Mutating a nanobody against a DUF1579 domain-containing protein

Our target is a DUF1579 domain-containing protein from a Saprospiraceae bacterium.

Here is its sequence: MKKINGLVLVVCLSLGFNQLAAQENVKSQFDFWIGEWDVYKYGTDTLVGKSKISSILDGHGILEEYEAIGSKYRGTSLNKYNQLSGQWEQYYIDNSGLTLHLKGQLKEDKMILGNSVQRGEKTIQNRITWQAEPGKSSVRQTWTQLQEDTGNDKNKDSTDWALLFDGEYKPRSK

And here is the starting nanobody, numbered sequentially along the chain: EVQLVESGGGVVQPGGSLRLSCVASRINFDASFMAWYRQTPGNQRDWLATISVEGFESYADSVKGRFTVSRDNAKNTVYLQMNSLRPEDTALYYCRDVFGAYWGQGTLVTVSS

Predicted complex (target, then binder):
């Protein structure tokens, strides 16, 4: 009877190891964003910001610290894979008093986070994407917002979305 | 309380140009995402253009190539340069912080021959 306990222990350990390995793999999905960055307007040499993206809490979290150039704008976010929901989450705050709670996942080499925010009787939808650029050491981040006259069932293409940010993160060398 | 004051509207012929201004007060303007909207009687306000804190510009298809948004943080002012105006551009024009709740009174643009 106690020898059946050995088989159960092997099954439990196997399940535990698989769970740990799956957690580690998912936890690293956003690591391409970690670094100290000079941020340029995409497709140009115009510096628009500086960003420090740090691994925190033994790799369980990512901290963003962003400063715009030429304005007093600053933002910060906490980023984590939520094991209970199976999604990545970002909590973003800035010095305009904005709060965003974004959710999503890595899909086809892009981290895609979004939300819907109620403003009066209208809905604002945010979508932010991050992609490590193929063959480069840079990251592209694009933030678009659907301007309220449509819901999800309108299924408008990207031309109806306001561009709030399109930055290229280049490693800060010096 | 946030105040938004639009100006620069008027009567112009088709093909003409106007430059609208919006002065914002009691707002952290440097950290604000500013946008322009317009409204015709009996309709909702339509989004036209947005300028981010970093100066990223975006435009609705109906005005792309004809309208240009810009900002001057030292003056707490956002601008809309409107070129190649059409009768369909006749509307009341508003600015707004994208994430704010407040509207100004608007400025009227009339495009007619």
């Amino acid at each position: 009877m106690k020898k059946i306990n050995g088989l159960v222990l092997v099954v439990c350990l196997s399940l535990g190891f698989n769970q740990l390995a799956a957690q580690e793999n998912v936890k690293s999905q956003f690591d391409f964003w970690i670094g100290e960055w000079d941020v340029y307007k995409y497709g140009t040499d115009t510096l628009v910001g500086k960003s420090k993206i740090s691994s925190i809490l033994d790799g369980h979290g990512i901290l963003e610290e962003y400063e715009a150039i030429g304005s007093k704008y600053r933002g910060t976010s906490l980023n984590k894979y939520n094991q209970l929901s199976g999604q990545w989450e970002q909590y973003y705050i800035d010095n305009s008093g904005l709060t965003l709670h974004l959710k999503g996942q890595l899909k086809e080499d892009k981290m895609i986070l979004g939300n819907s925010v109620q403003r009066g009787e209208k809905t604002i939808q945010n979508r932010i994407t991050w992609q490590a650029e193929p063959g480069k050491s840079s990251v592209r981040q694009t933030w678009t917002q659907l301007q309220e006259d449509t819901g999800n069932d309108k299924n408008k293409d990207s031309t109806d979305w306001a561009l709030l940010f399109d930055g290229e993160y280049k490693p800060r060398s010096k | 309380e946030v105040q938004l004051v639009e100006s620069g509207g008027g009567v112009v012929q088709p093909g003409g140009s106007l430059r609208l201004s919006c002065v914002a007060s009691r707002i952290n303007f440097d950290a604000s995402f500013m946008a322009w909207y317009r409204q015709t009687p009996g309709n909702q306000r339509d989004w036209l253009a947005t300028i981010s804190v970093e100066g990223f510009e975006s435009y609705a298809d109906s005005v792309k190539g004809r309208f240009t948004v810009s900002r001057d943080n030292a003056k707490n002012t956002v601008y809309l340069q409107m070129n190649s105006l059409r009768p369909e551009d006749t509307a009341l024009y508003y600015c707004r912080d994208v994430f704010g709740a407040y509207w100004g009174q608007g400025t009227l643009v009339t495009v007619s021959s």

Every structure we discuss is a computed model, and every outcome a prediction rather than a measurement.

We begin with Phe56Leu in CDR2 and Val98Leu in CDR3; relative to the starting design, our first incumbent, predicted binding deteriorates. Phe56 lies against target Lys41, Leu164, Phe165 and Asp166, whereas leucine reaches only Leu163 and Phe165. Leu98 keeps a backbone hydrogen bond to target Arg119 and adds contact with Leu164. Either mutation could be responsible, and neither is kept.

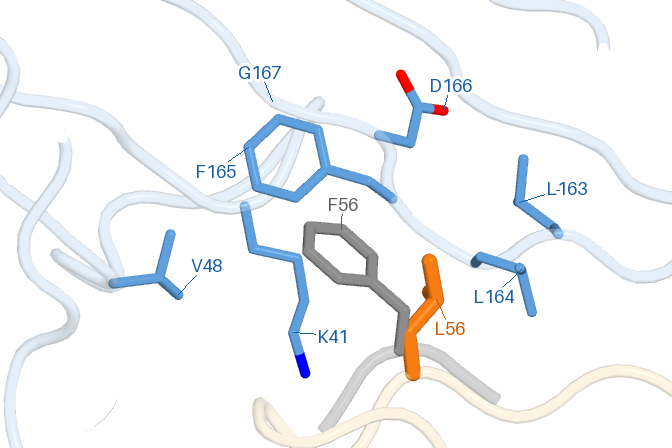
Phe56Leu near target Lys41 and Phe165, with the old side chain gray, the new one orange and target residues blue. In every panel, a dashed line is a polar contact in that particular model; the text counts only contacts that most of the models share.

Next come Val53Pro, Glu54Ser and Ser58Asn in CDR2, with Ala101Asp in CDR3, which together strengthen the modelled association. Ala101 has no steady partner, but Asp101 forms salt bridges with target Arg119 and Lys122. Pro53 stays against target Tyr73 and Asn58 against Leu163, while Ser54 gives up glutamate's hydrogen bond to target Tyr66. Charge pairing is a plausible explanation, but the pose shifts and no mutation is isolated. This becomes the incumbent.

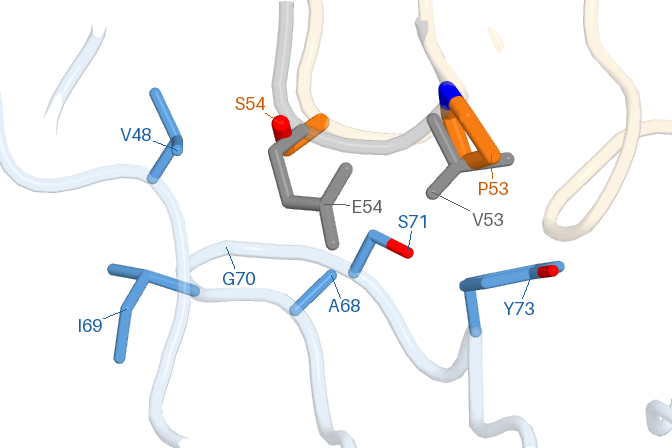
Glu54Ser and Val53Pro near target Val48, Ser71 and Tyr73, with the old binder laid onto the new pose.

For predicted binding, combining Thr50Gly, Arg96Asn, Gly100Gln and Asp101Glu is very harmful. Glycine loses Thr50's hydrogen bond to the backbone of target Leu163, and asparagine loses Arg96's to target Gln145. Glu101 still pairs with target Arg119 but no longer with Lys122, and the pose moves. The lost polar links may add up. The incumbent stays.

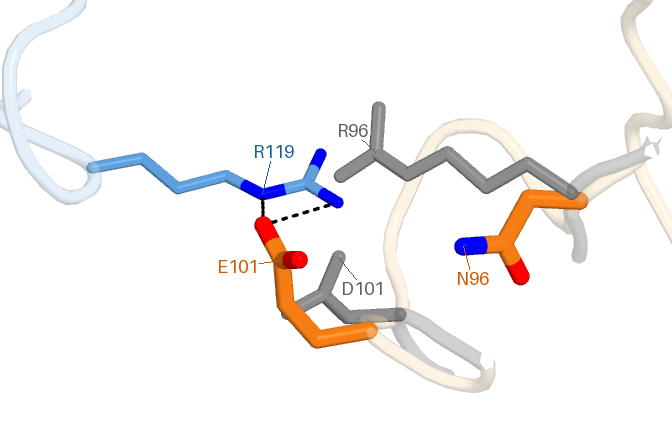
Asp101Glu and Arg96Asn with target Arg119, the old binder laid onto the new pose.

Ser54Leu, on its own, seems to hurt binding in the model. Serine only grazes the target, while leucine settles against target Ile69, Gly70 and Ser71. Meanwhile, the binder's CDR1 loses contacts with target Tyr73 and Asn95, which suggests that bulk here unseats the neighboring loop. We keep serine.

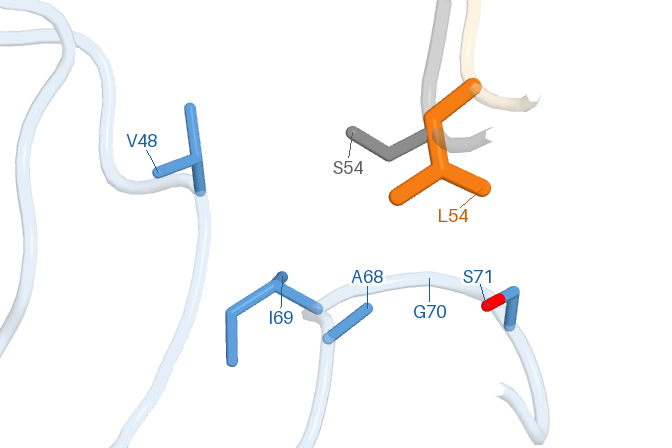
Ser54Leu beside target Ile69, Gly70 and Ser71.

A variant with Asn28Leu, Arg96Lys, Val98Leu and Gly100Ala is predicted to bind worse than the incumbent. Leu98 gains backbone hydrogen bonds to target Gln145 and Gln147, but binder positions 28, 96 and 100 lose their hydrogen bonds to target Asn95, Gln145 and Arg119, respectively. The trade appears unfavorable, and we set it aside.

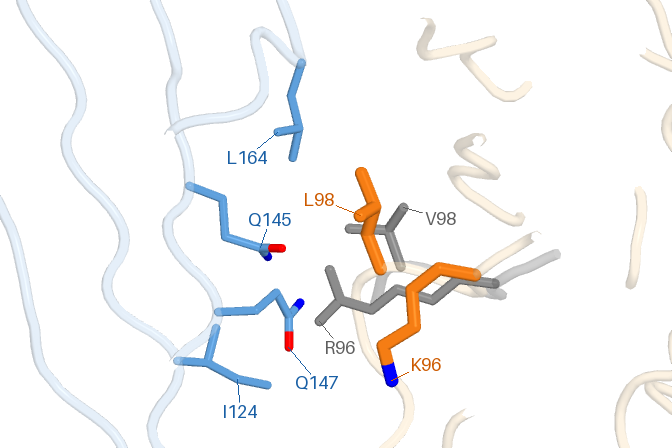
Val98Leu and Arg96Lys near target Gln145, Gln147 and Leu164.

One would expect the Phe99Asn variant to bind more tightly than the incumbent. In CDR3, phenylalanine rests against target Tyr73, Leu98 and Trp143; asparagine instead hydrogen-bonds to target Ser96. The binder's Phe33 also regains contact with target Trp143 and Leu164. Perhaps the smaller, polar residue suits this polar loop and lets Phe33 settle in. We carry Asn99 forward.

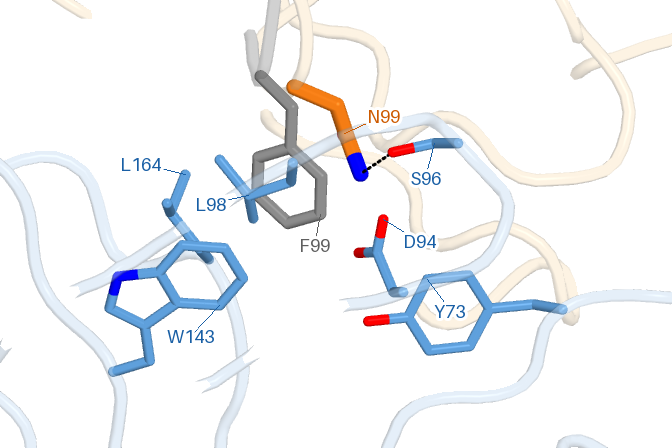
Phe99Asn among target Tyr73, Asp94, Ser96 and Trp143.

Now take Ala31Val with Phe56Ala; computed binding improves. In CDR1, valine keeps alanine's contacts with target Tyr73, Asn95 and Ser96 and adds Lys72, while binder Asp30 gains a hydrogen bond to target Ser71. Ala56 retains only target Lys41, so the aromatic ring appears dispensable here. We cannot divide the credit, and both mutations join the incumbent.

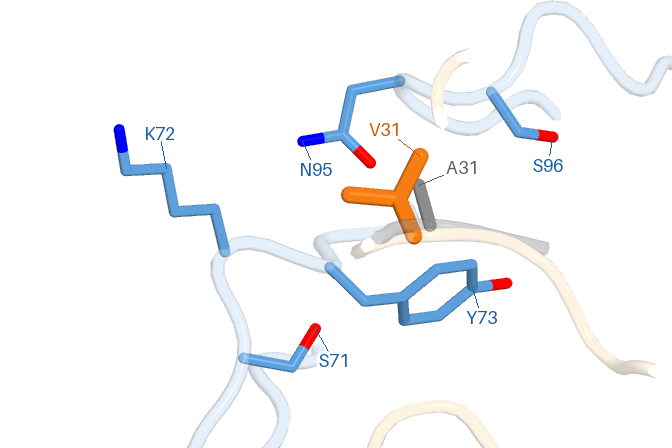
Ala31Val near target Lys72, Tyr73, Asn95 and Ser96.

Together, Asp30Trp, Val31Leu, Pro53Tyr and Ser54Gly greatly weaken the predicted association. In the incumbent, these positions meet the target stretch from Ile69 to Tyr73, with Asp30 and Ser54 supplying hydrogen bonds. Larger side chains may crowd that loop, but the variant cannot be placed reliably, so this is conjecture. We discard it.

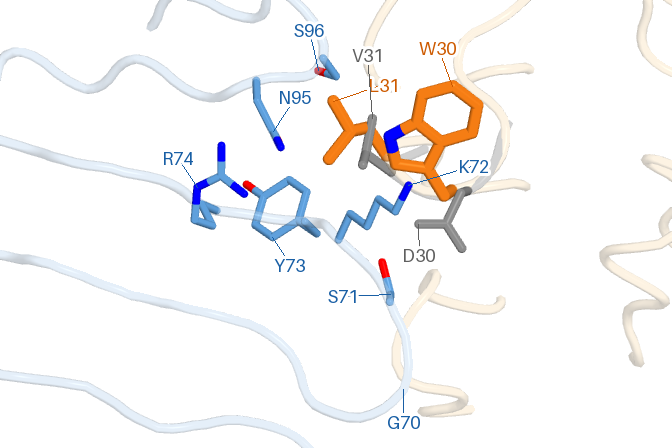
Val31Leu and Asp30Trp near target Ser71, Lys72 and Tyr73, with the variant laid onto the earlier pose.

Pro53Glu with Asn58Ser is harmful to modelled binding. Glutamate keeps proline's contact with target Tyr73 and adds Ala68 and Ser71, while Ser58 remains on target Leu163. The binder's Phe33, however, loses target Tyr73. That loss, or an acid lacking a charged partner, may be the cost. The incumbent stands.

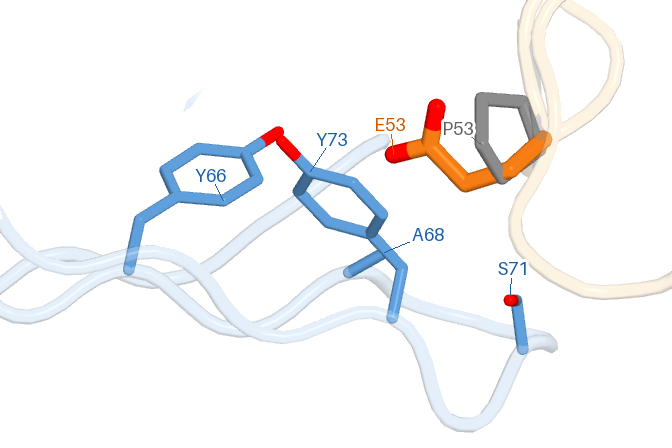
Pro53Glu beside target Ala68, Ser71 and Tyr73.

Pro53Ser alone seems not to matter much for predicted binding. Serine trades contact with target Tyr73 for a hydrogen bond to Ser71, and binder Asp30 loses its own bonds to that residue. Binder Phe33 again leaves target Tyr73, so that loss alone hardly explains the previous result. Proline stays.

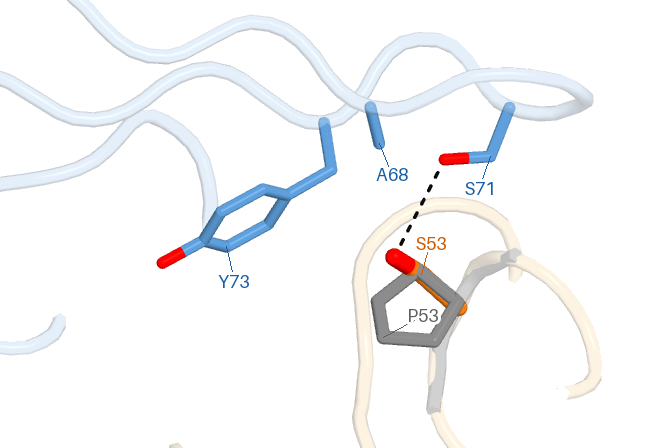
Pro53Ser beside target Ala68, Ser71 and Tyr73.

With Pro53Ile and Ala56Lys, the nanobody is predicted to bind far worse. Pro53 sits against target Tyr73 and Ala56 against target Lys41, so the new lysine might bring positive charges together. Without a trustworthy model of this complex, we cannot blame either mutation. Neither is kept.

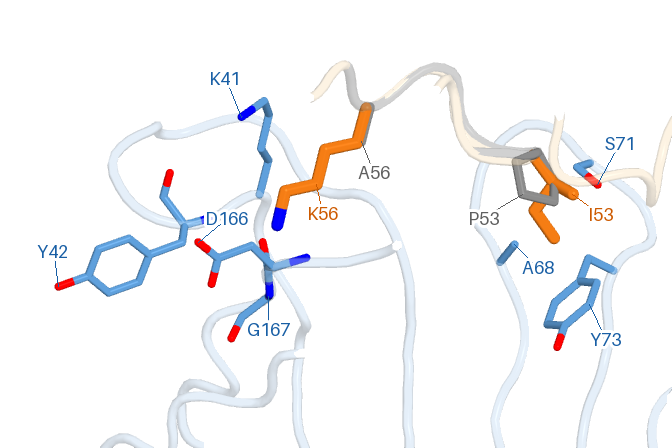
Pro53Ile and Ala56Lys near target Tyr73 and Lys41, with the variant laid onto the earlier pose.

One would expect Asn28Asp with Gly100Leu to bind about as tightly as the incumbent. Asn28 and Gly100 only brush target Asn95 and Arg119, respectively. Afterward, Asp28 has no lasting partner and Leu100 touches target Gly97. Both positions look peripheral at this stage, and the incumbent remains.

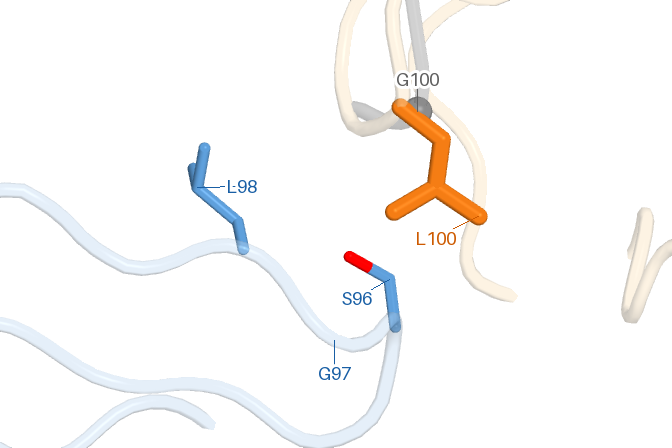
Gly100Leu near target Ser96, Gly97 and Leu98.

Consider Thr50Lys with Asn58Leu, both in CDR2; predicted binding deteriorates sharply. Lysine moves threonine's hydrogen bond from the backbone of target Leu163 to that of Leu164, and Leu58 spreads from target Leu163 onto Phe165 and Asp166. Across the interface, binder Asp30 loses hydrogen bonds to target Ser71 and Lys72. Bulk against the strand may loosen the hold on that loop. We keep the incumbent.

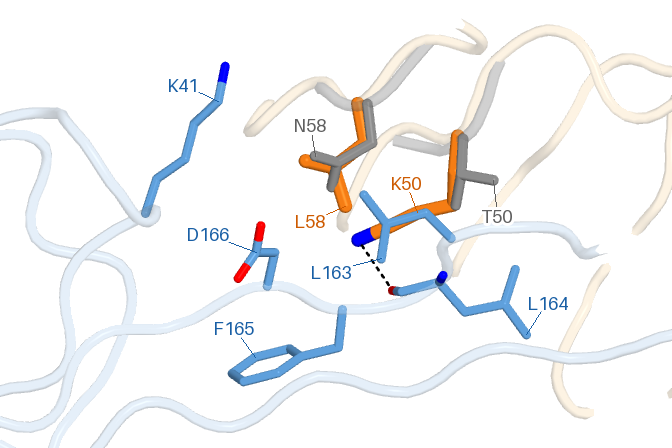
Asn58Leu and Thr50Lys along target Leu163, Leu164, Phe165 and Asp166.

Asp30Asn leaves the computed association essentially unaltered. The amide makes the same hydrogen bonds to target Ser71 and the Lys72 backbone as the acid, which suggests that negative charge is unnecessary here. Asp30 stays.

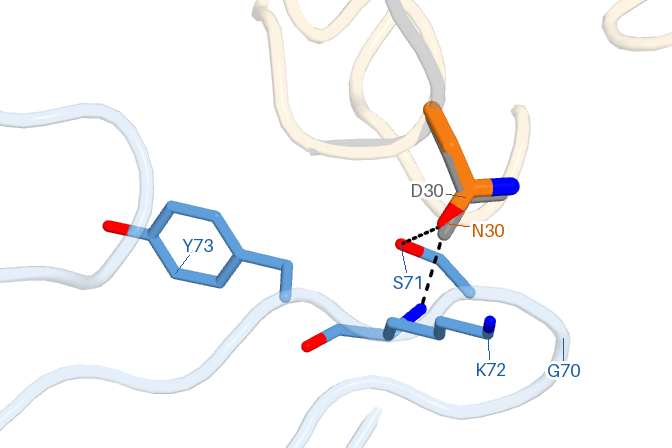
Asp30Asn beside target Ser71 and Lys72.

The combination of Asp30Thr, Ser54Gln, Asn58Ile and Val98Pro is very harmful to predicted binding. In the incumbent, Ser54 hydrogen-bonds to the backbone of target Val48 and Ile69, while Asp30, Asn58 and Val98 meet target Ser71, Leu163 and Leu164, respectively. Glutamine may be too long, or proline may distort CDR3, but no dependable pose emerges to tell us. We drop the variant.

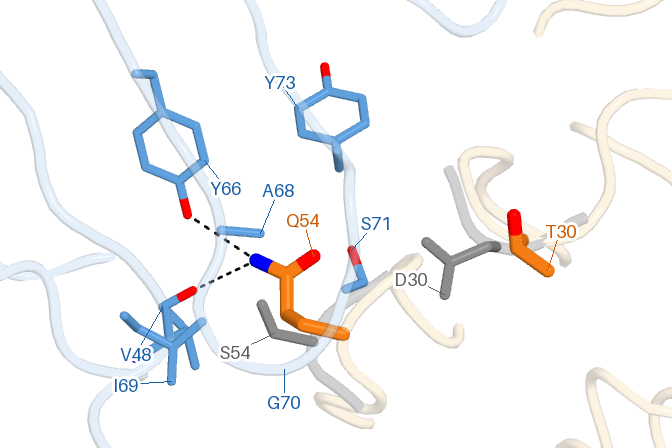
Ser54Gln and Asp30Thr near target Val48, Ile69 and Ser71.

Val31Ser seems to make little difference to modelled binding. Serine keeps target Tyr73 and Ser96 but lets go of Lys72 and Asn95. Binder Asn28 recovers its hydrogen bond to the backbone of target Asn95, perhaps compensating. We retain valine.

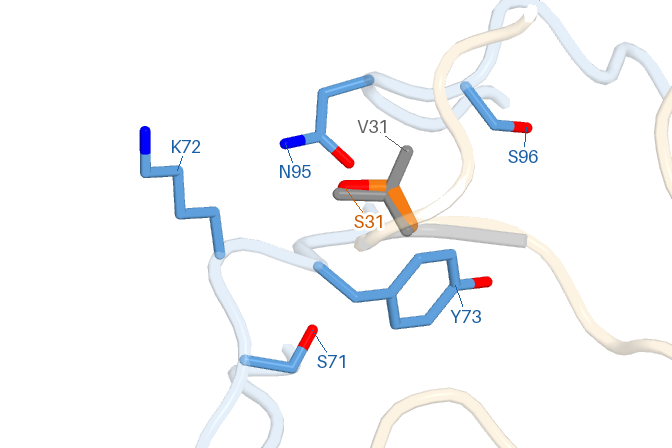
Val31Ser among target Lys72, Tyr73, Asn95 and Ser96.

A variant carrying Val31Ala, Phe33Met, Val98Asn and Asn99Asp is predicted to bind far worse than the incumbent. It replaces Phe33's ring, which meets target Tyr73, Trp143, Leu164 and Phe165, and puts an acid where Asn99 hydrogen-bonds to target Asp94. Lost hydrophobic contact and charge repulsion are both plausible, but the placement is too uncertain to check. The incumbent holds.

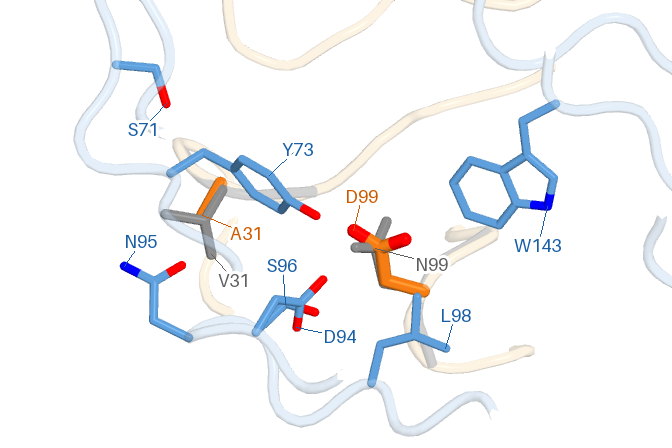
Val31Ala and Asn99Asp near target Tyr73, Asp94 and Ser96, with the variant laid onto the earlier pose.

The best design overall therefore carries Ala31Val, Val53Pro, Glu54Ser, Phe56Ala, Ser58Asn, Phe99Asn and Ala101Asp. Its interface is modelled with confidence, and it is predicted to bind far better than the start.

Its sequence is: EVQLVESGGGVVQPGGSLRLSCVASRINFDVSFMAWYRQTPGNQRDWLATISPSGAENYADSVKGRFTVSRDNAKNTVYLQMNSLRPEDTALYYCRDVNGDYWGQGTLVTVSS

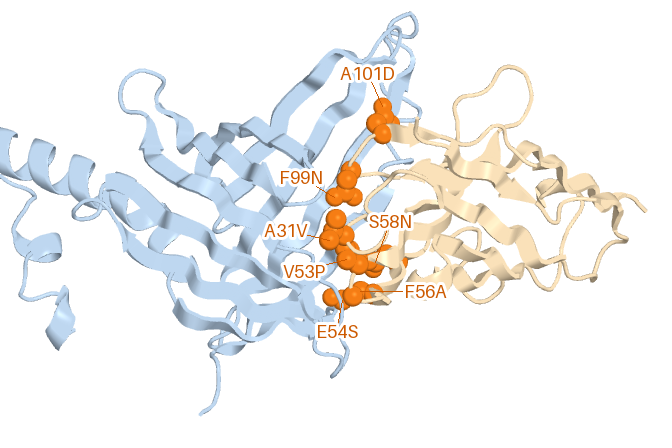
The final complex, with the target pale blue, the binder pale orange and side chains that differ from the start as orange spheres.

So what does this target want? The clearest preference in the predictions is for asparagine over phenylalanine at binder position 99, hydrogen-bonding to target Asp94 and Ser96. They also favor designs with Asp101 facing target Arg119 and Lys122, Phe33 on the hydrophobic patch around target Trp143 and Leu164, and Thr50 and Arg96 bonding to target Leu163 and Gln145, though none of these is tested alone.

Along the target loop around Ser71, the predictions favor compact side chains: aspartate or asparagine at binder position 30, valine or serine at 31, proline or serine at 53, and serine at 54. Alanine suffices at 56. They disfavor leucine at 54 and, on evidence from combined mutations only, bulk at 30 or 53, lysine at 50 or 56, replacing Val98, and an acid at 99. Extra contact at one position often comes with losses elsewhere, so judge each mutation across the whole interface.